# Substitutions in a nanobody modelled against a HicB family protein

The target was a HicB family protein from Adineta steineri, possibly a single domain of it. The site comprised strands bearing aromatic, cysteine and arginine residues, an acidic loop and a charged helical surface.

Target sequence: MSFLNNRDISKISLKDNKYHIPFIYNTDEDGYYYGCYRDRFFDIRGCVQGETPEELLKQCYESFTLCMEGQKQVPFNVNDLENVVIFDIIECKTEEEEDLASDMEKAGKGFEEIIEALNR

Starting nanobody: QVQLVESGGGLVQAGGSLRLSCAASGYIRSIFQMGWYRQAPGKERELVAGIYRPFGFTYYADSVKGRFTISRDNAKNTVYLQMNSLKPEDTAVYYCAAEPRGGNSPDYWGQGTQVTVSS

A model of the two together, with the target as the first chain:
């Protein structure tokens, strides 16, 4: 887990008093869900999998909680993240979309650029 | 099923470098993450580094951060571990491992490759 340092928390961007994180996922041919989030402001990321969309989202919150618990300056109540953090969910619908997203991330593109390329 | 074959181990002086390779074959789309583990004599096997299949995100044990780099070549279905600034305490058998979708631990393991770092 990365430690968050030197962030100016006063510059955090909120929508409806919640912090939004892009999360991009796909479903395999066996019906399992998998995906990743990356937050550039806190410089954190996680990859998760699950059997249902509900479990996938639960895993996102658990992953983010672990990342924030390792930080010295945490602007959120980590025991109440579902009330302060929202994962904006974007589905990859094909292997081609997943490969595009992967290639863009390897080229240094952020998740916002990837979401735009997926036309979401 | 998935098969994993490691290569690249050997003897190297402290401060030196080695690159390990792990070639995956079979149904590789079923893999959620791949990684390297190591086991020194008398110690339990420990995680060294890993890479997630989606987006290629990486993670490292604190003991190797900044010295080791994991990477993947999707065209060759191969994961690499570049080991720089090697220390005698890095001496171990290094195992490639893969965790399948729906799993919570690695199910597939290579045979291991010995890395020995002399002082």

Numbering is sequential along each chain, not by an antibody scheme. All structures and binding outcomes were computed, not measured. Substitutions always refer to the binder, and each variant was built from and compared with the best design so far.

Variant 1. If Arg29 were changed to Ser, Arg53 to Lys and Phe55 to Ser, binding would probably be severely compromised. The arginines had formed salt bridges with target Glu95 and Glu98, respectively, while Phe55 lay against target Ile24, Cys36 and Phe111. No reliable pose emerged, but serine could plausibly replace neither a charge nor a hydrophobic ring.

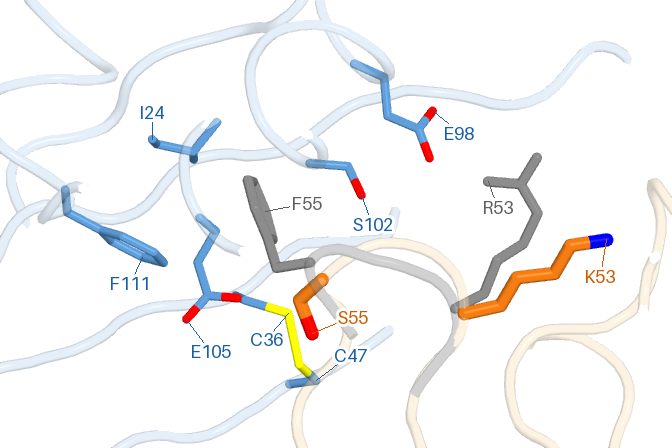
Phe55 to Ser and Arg53 to Lys on the earlier pose near target Ile24, Cys36 and Glu98, with old side chains gray, new ones orange and target residues blue. Only one of the repeated predictions is pictured each time, with dashes for its possible hydrogen bonds; only those that persist from model to model count as bonds in the text.

Variant 2. With Phe32 to Leu, Phe55 to Asn and Arg101 to Lys, predicted affinity fell sharply. Phe32 had covered target Tyr34, Cys47, Val48 and Gln49, and Arg101 had paired with target Asp28. The new contacts were uncertain. Lysine kept the charge, making the lost rings likelier causes.

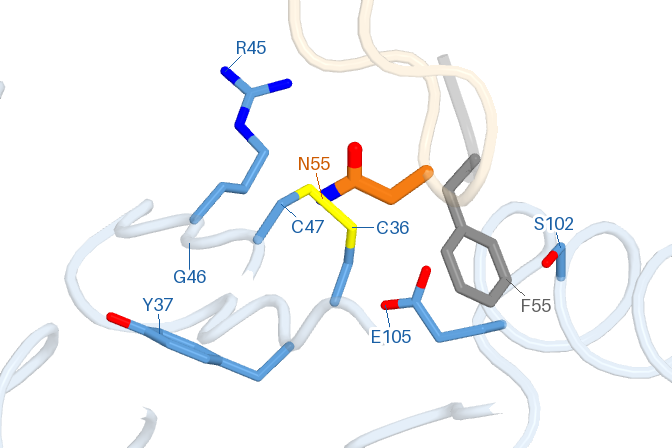
Phe55 to Asn near target Cys36, Tyr37 and Glu105.

Variant 3. Introducing Arg29 to Ser, Pro54 to Ile and Phe57 to Tyr gave a decline in predicted binding. Pro54 had rested on target Tyr34 and Cys36, and Phe57 between target Cys36, Arg38, Arg45 and Cys47. Extra bulk may have fitted poorly, although no dependable pose showed this.

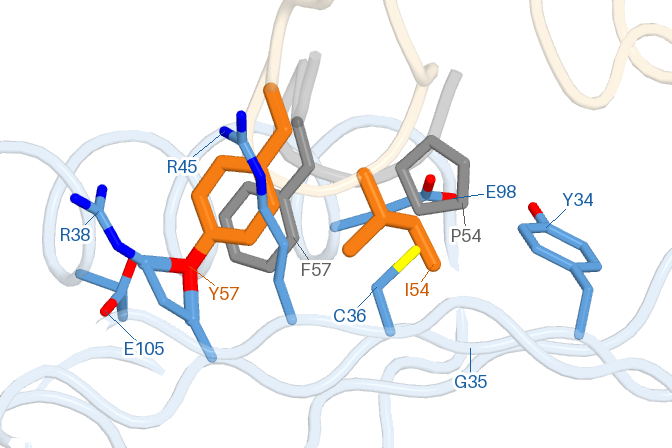
Phe57 to Tyr and Pro54 to Ile near target Tyr34, Cys36 and Arg45.

Variant 4. The combination of Tyr27 to Leu, Arg29 to Ser and Phe55 to Tyr was expected to bind more weakly. It removed the side chains that had hydrogen-bonded to target Glu29 and paired with target Glu95, and added a hydroxyl at a partly hydrophobic patch. Its placement remained unresolved.

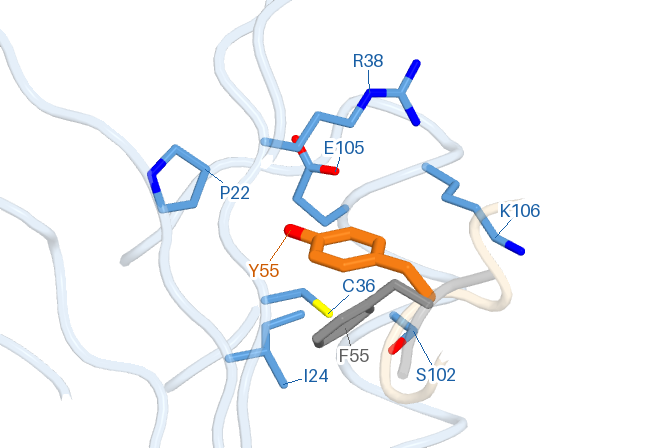
Phe55 to Tyr near target Ile24, Cys36 and Glu105.

Variant 5. For Phe32 to Val, Phe57 to Trp and Gly103 to Gln, modelled binding worsened greatly. The Gly103 backbone had hydrogen-bonded to target Gln49. No convincing pose was found; valine may have covered too little of the strands, while tryptophan or glutamine may have crowded them.

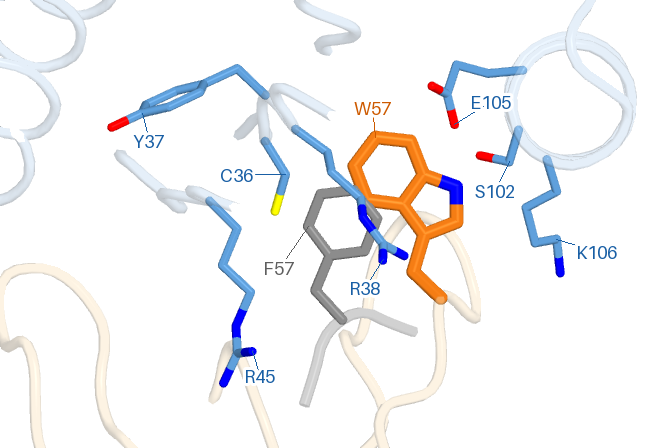
Phe57 to Trp near target Cys36, Arg38 and Arg45.

Variant 6. Together, Tyr27 to Lys, Gly56 to Ser and Arg101 to Ala tightened predicted binding. Lys27 exchanged the hydrogen bond to target Glu29 for packing there and a salt bridge with target Asp30, suiting the acidic loop. Ala101 gave up the bridge to target Asp28 but settled against target Tyr32 and Tyr34. Ser56 grazed target Lys106, and binder Arg29 moved from target Glu95 toward Asn26 and Thr27. All three substitutions were carried forward.

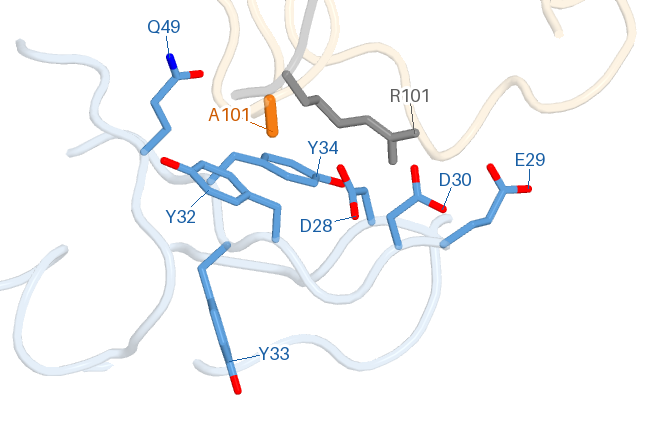
Arg101 to Ala near target Asp28, Tyr32 and Tyr34.

Variant 7. Changing Arg29 to Pro, Pro54 to Ala and Ala101 to Val would probably impair binding severely. Proline could not supply the hydrogen bonds Arg29 had made to target Asn26 and the Thr27 and Lys93 backbones. Alanine may have underfilled the space beside target Ile24 and Cys36, and valine crowded the target tyrosines, but the pose was uncertain.

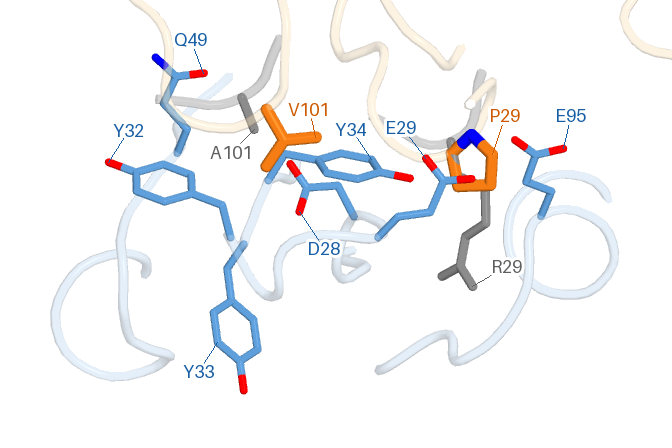
Arg29 to Pro and Ala101 to Val on the earlier pose near target Glu29, Tyr32 and Tyr34.

Variant 8. With Ser56 to Glu, Phe57 to Asp and Gly102 to Met, predicted affinity rose. Glu56 turned a glancing contact with target Lys106 into a salt bridge. Asp57 traded aromatic packing for bridges to target Arg38, Arg40 and Arg45, so charge complementarity probably helped. Met102 lost the backbone hydrogen bond to target Gln49 and only brushed Gly46 and Cys47, while binder Arg29 regained target Glu95. This became the best design so far.

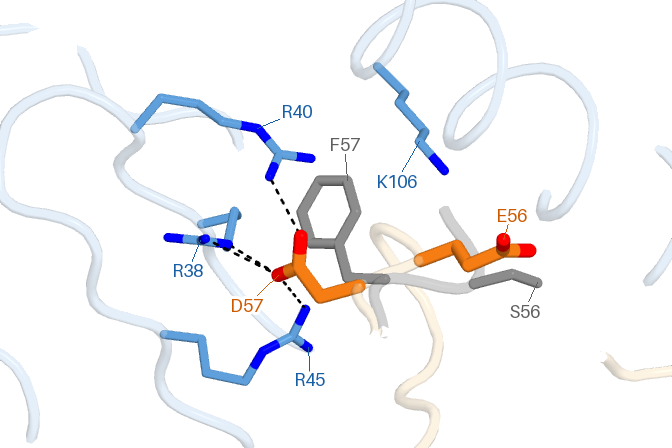
Phe57 to Asp and Ser56 to Glu near target Arg38, Arg40, Arg45 and Lys106, with the old binder laid onto the new pose.

Variant 9. Introducing Pro54 to Ser, Asp57 to Tyr and Pro100 to Arg produced a steep decline in predicted binding. Tyrosine removed the charge facing the target arginines, and serine offered target Ile24 and Cys36 less nonpolar surface. Pro100 had made no stable contact, and without a trustworthy pose its role was unclear.

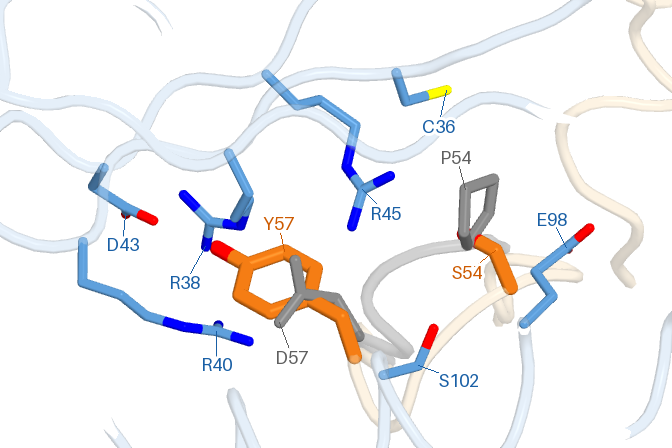
Pro54 to Ser and Asp57 to Tyr on the earlier pose near target Cys36, Arg38 and Arg45.

Variant 10. A design with Ser30 to Ile, Glu56 to Trp and Asp57 to Glu was expected to bind far more weakly. Ser30 had touched target Tyr34. Tryptophan could not retain the bridge to target Lys106, and glutamate kept the charge at 57 but lengthened its reach. No pose was firm enough to separate these effects.

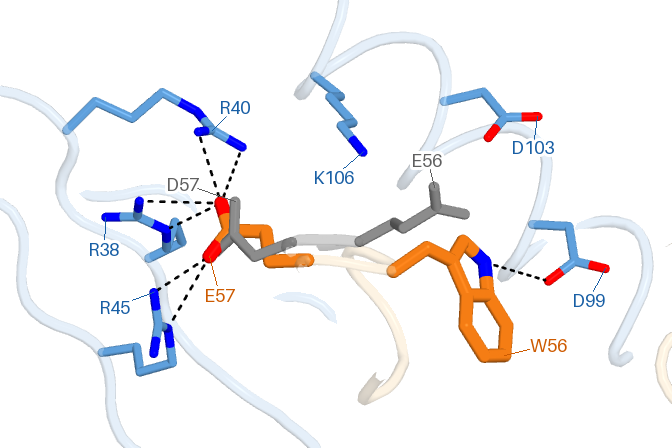
Asp57 to Glu and Glu56 to Trp near target Arg38, Arg45 and Lys106.

Variant 11. For Phe32 to Met, Phe55 to Glu and Pro100 to Ser, modelled binding was much worse. Phe32 had contacted target Tyr34, Cys36 and Cys47, and Pro100 nothing consistently. Although the pose was unresolved, Glu55 would have put a negative charge beside hydrophobic target Ile24 and acidic Glu105, probably a poor match.

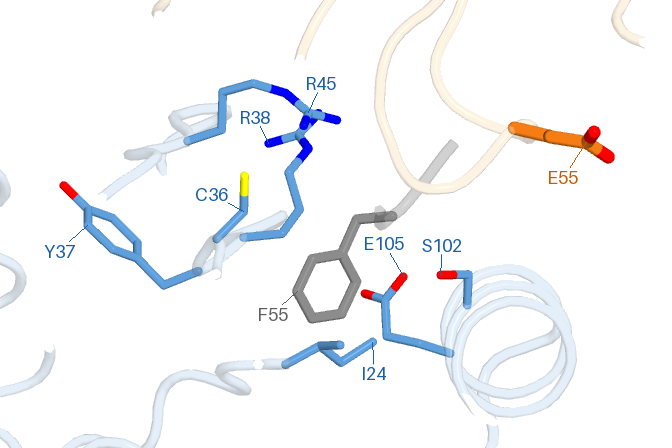
Phe55 to Glu on the earlier pose near target Ile24, Cys36 and Glu105.

Variant 12. Together, Arg53 to Gln, Phe55 to Thr and Asp57 to Ser greatly loosened predicted binding, leaving no credible pose. Neutral side chains could not keep the bridges from 53 to target Glu98 or from 57 to the target arginines. Threonine presumably also covered less of the Ile24 patch on the target.

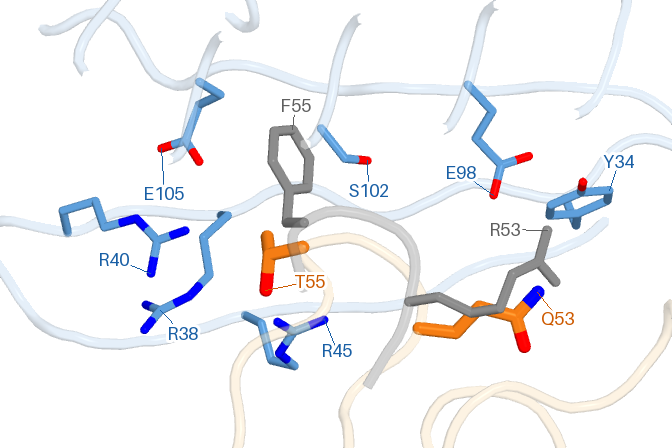
Phe55 to Thr and Arg53 to Gln on the earlier pose near target Glu98, Ser102 and Glu105.

Variant 13. If Ser30 were changed to Arg, Phe32 to Met and Asp57 to Asn, binding would probably weaken. Arg30 gained a salt bridge with target Asp28, and Met32 retained the packing on target Tyr34, Cys36 and Cys47. Asn57, however, only leaned on target Arg45, and binder residues 54 and 55 lost their backbone hydrogen bonds to it. Losing the bridges at 57 with little packing in return may have outweighed the gain.

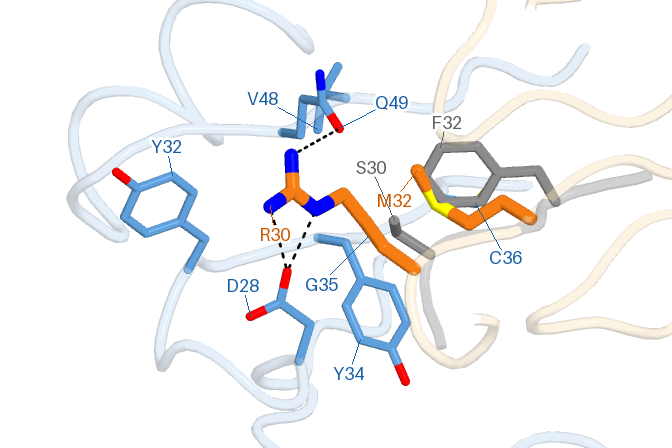
Phe32 to Met and Ser30 to Arg near target Asp28, Tyr34 and Cys36.

Variant 14. With Phe55 to Leu, Asp57 to Leu and Met102 to Ser, predicted affinity increased. Leu55 kept contact with target Ile24, Cys36 and Tyr37. Leu57 surrendered the salt bridges but packed against target Cys36, Cys47, Arg38 and Arg45, suggesting that nonpolar contact could replace charge pairing. Binder Ser102 met target Tyr32. The pose shifted, restoring contacts from binder Phe32 to target Val48 and binder Tyr52 to target Cys47. All three substitutions were retained.

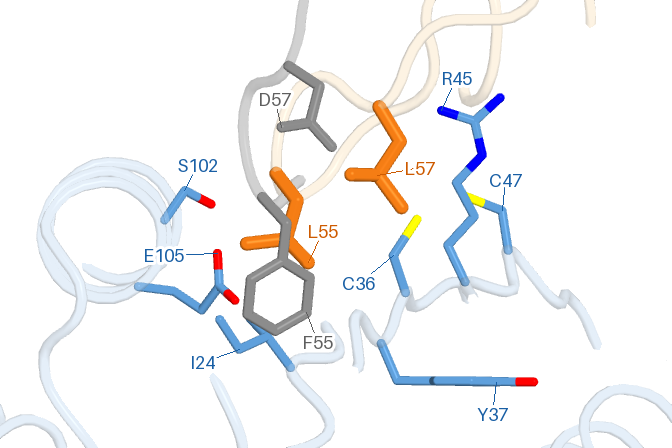
Phe55 to Leu and Asp57 to Leu near target Ile24, Cys36, Arg45 and Cys47.

Variant 15. Introducing Lys27 to Glu, Ser30 to Lys and Pro54 to Glu brought a large decline in predicted binding. Lys27 had paired with target Asp30, Ser30 had skimmed the same loop, and Pro54 had adjoined target Glu98. Both new glutamates probably faced like charges, though no reliable pose confirmed it.

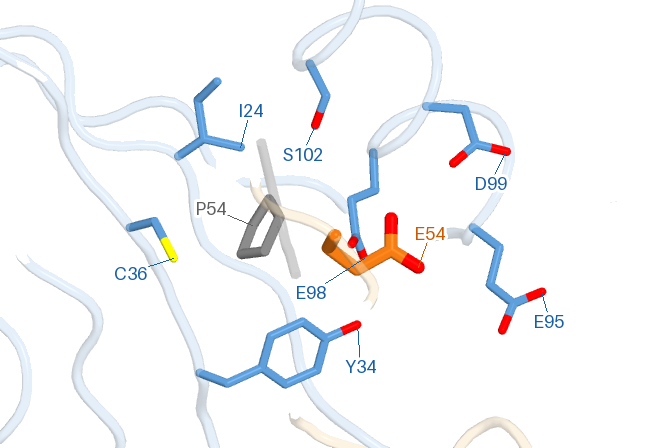
Pro54 to Glu on the earlier pose near target Ile24, Tyr34 and Glu98.

Variant 16. The combination of Leu55 to Ala, Glu56 to Tyr and Ser102 to Gly was expected to bind much more weakly. It shortened the side chains touching target Ile24 and Tyr32 and removed the charge paired with target Lys106. These losses offered a plausible explanation, but the placement was uncertain.

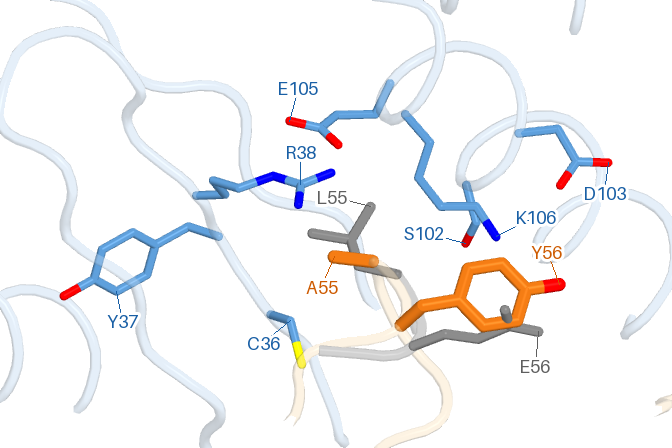
Leu55 to Ala and Glu56 to Tyr on the earlier pose near target Cys36, Glu105 and Lys106.

The best design overall was variant 14, carrying Lys27, Leu55, Glu56, Leu57, Ala101 and Ser102. It was predicted to bind far better than the starting nanobody, with moderate confidence in the interface.

Final sequence: QVQLVESGGGLVQAGGSLRLSCAASGKIRSIFQMGWYRQAPGKERELVAGIYRPLELTYYADSVKGRFTISRDNAKNTVYLQMNSLKPEDTAVYYCAAEPASGNSPDYWGQGTQVTVSS

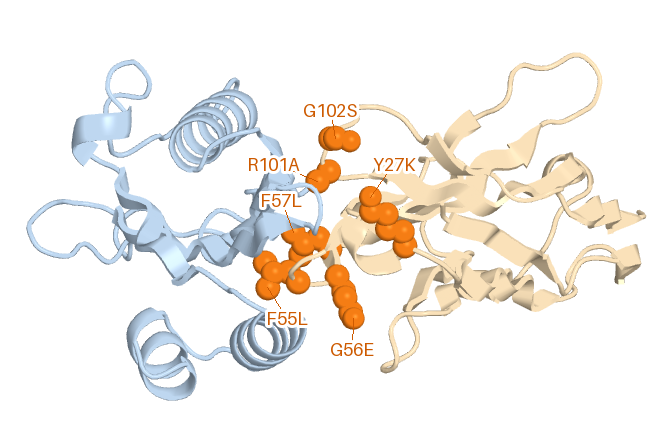
The final complex, with the target pale blue, the binder pale orange and side chains differing from the start as orange spheres.

Because no substitution was tested alone, the preferences at each position are inferences. The predictions favored a hydrophobic centre over target Ile24, Tyr34, Cys36 and Cys47, supplied by binder Phe32, Pro54, and Leu or Phe at 55. Position 57 suited Asp, pairing with the target arginines, or Leu, packing against them and the cysteines. Around this centre they favored matched charges: binder Lys27 to target Asp30, Arg29 to target Glu95, Arg53 to target Glu95 and Glu98, and Glu56 to target Lys106. Small residues at binder positions 101 to 103 accommodated target Tyr32, Tyr34 and Gln49, although Met102 also appeared in an improved design. The predictions argued against small or polar residues at 55, tyrosine or tryptophan at 56 and 57, acids facing the target's acidic patches, and replacing binder Arg29, Phe32, Arg53 or Pro54.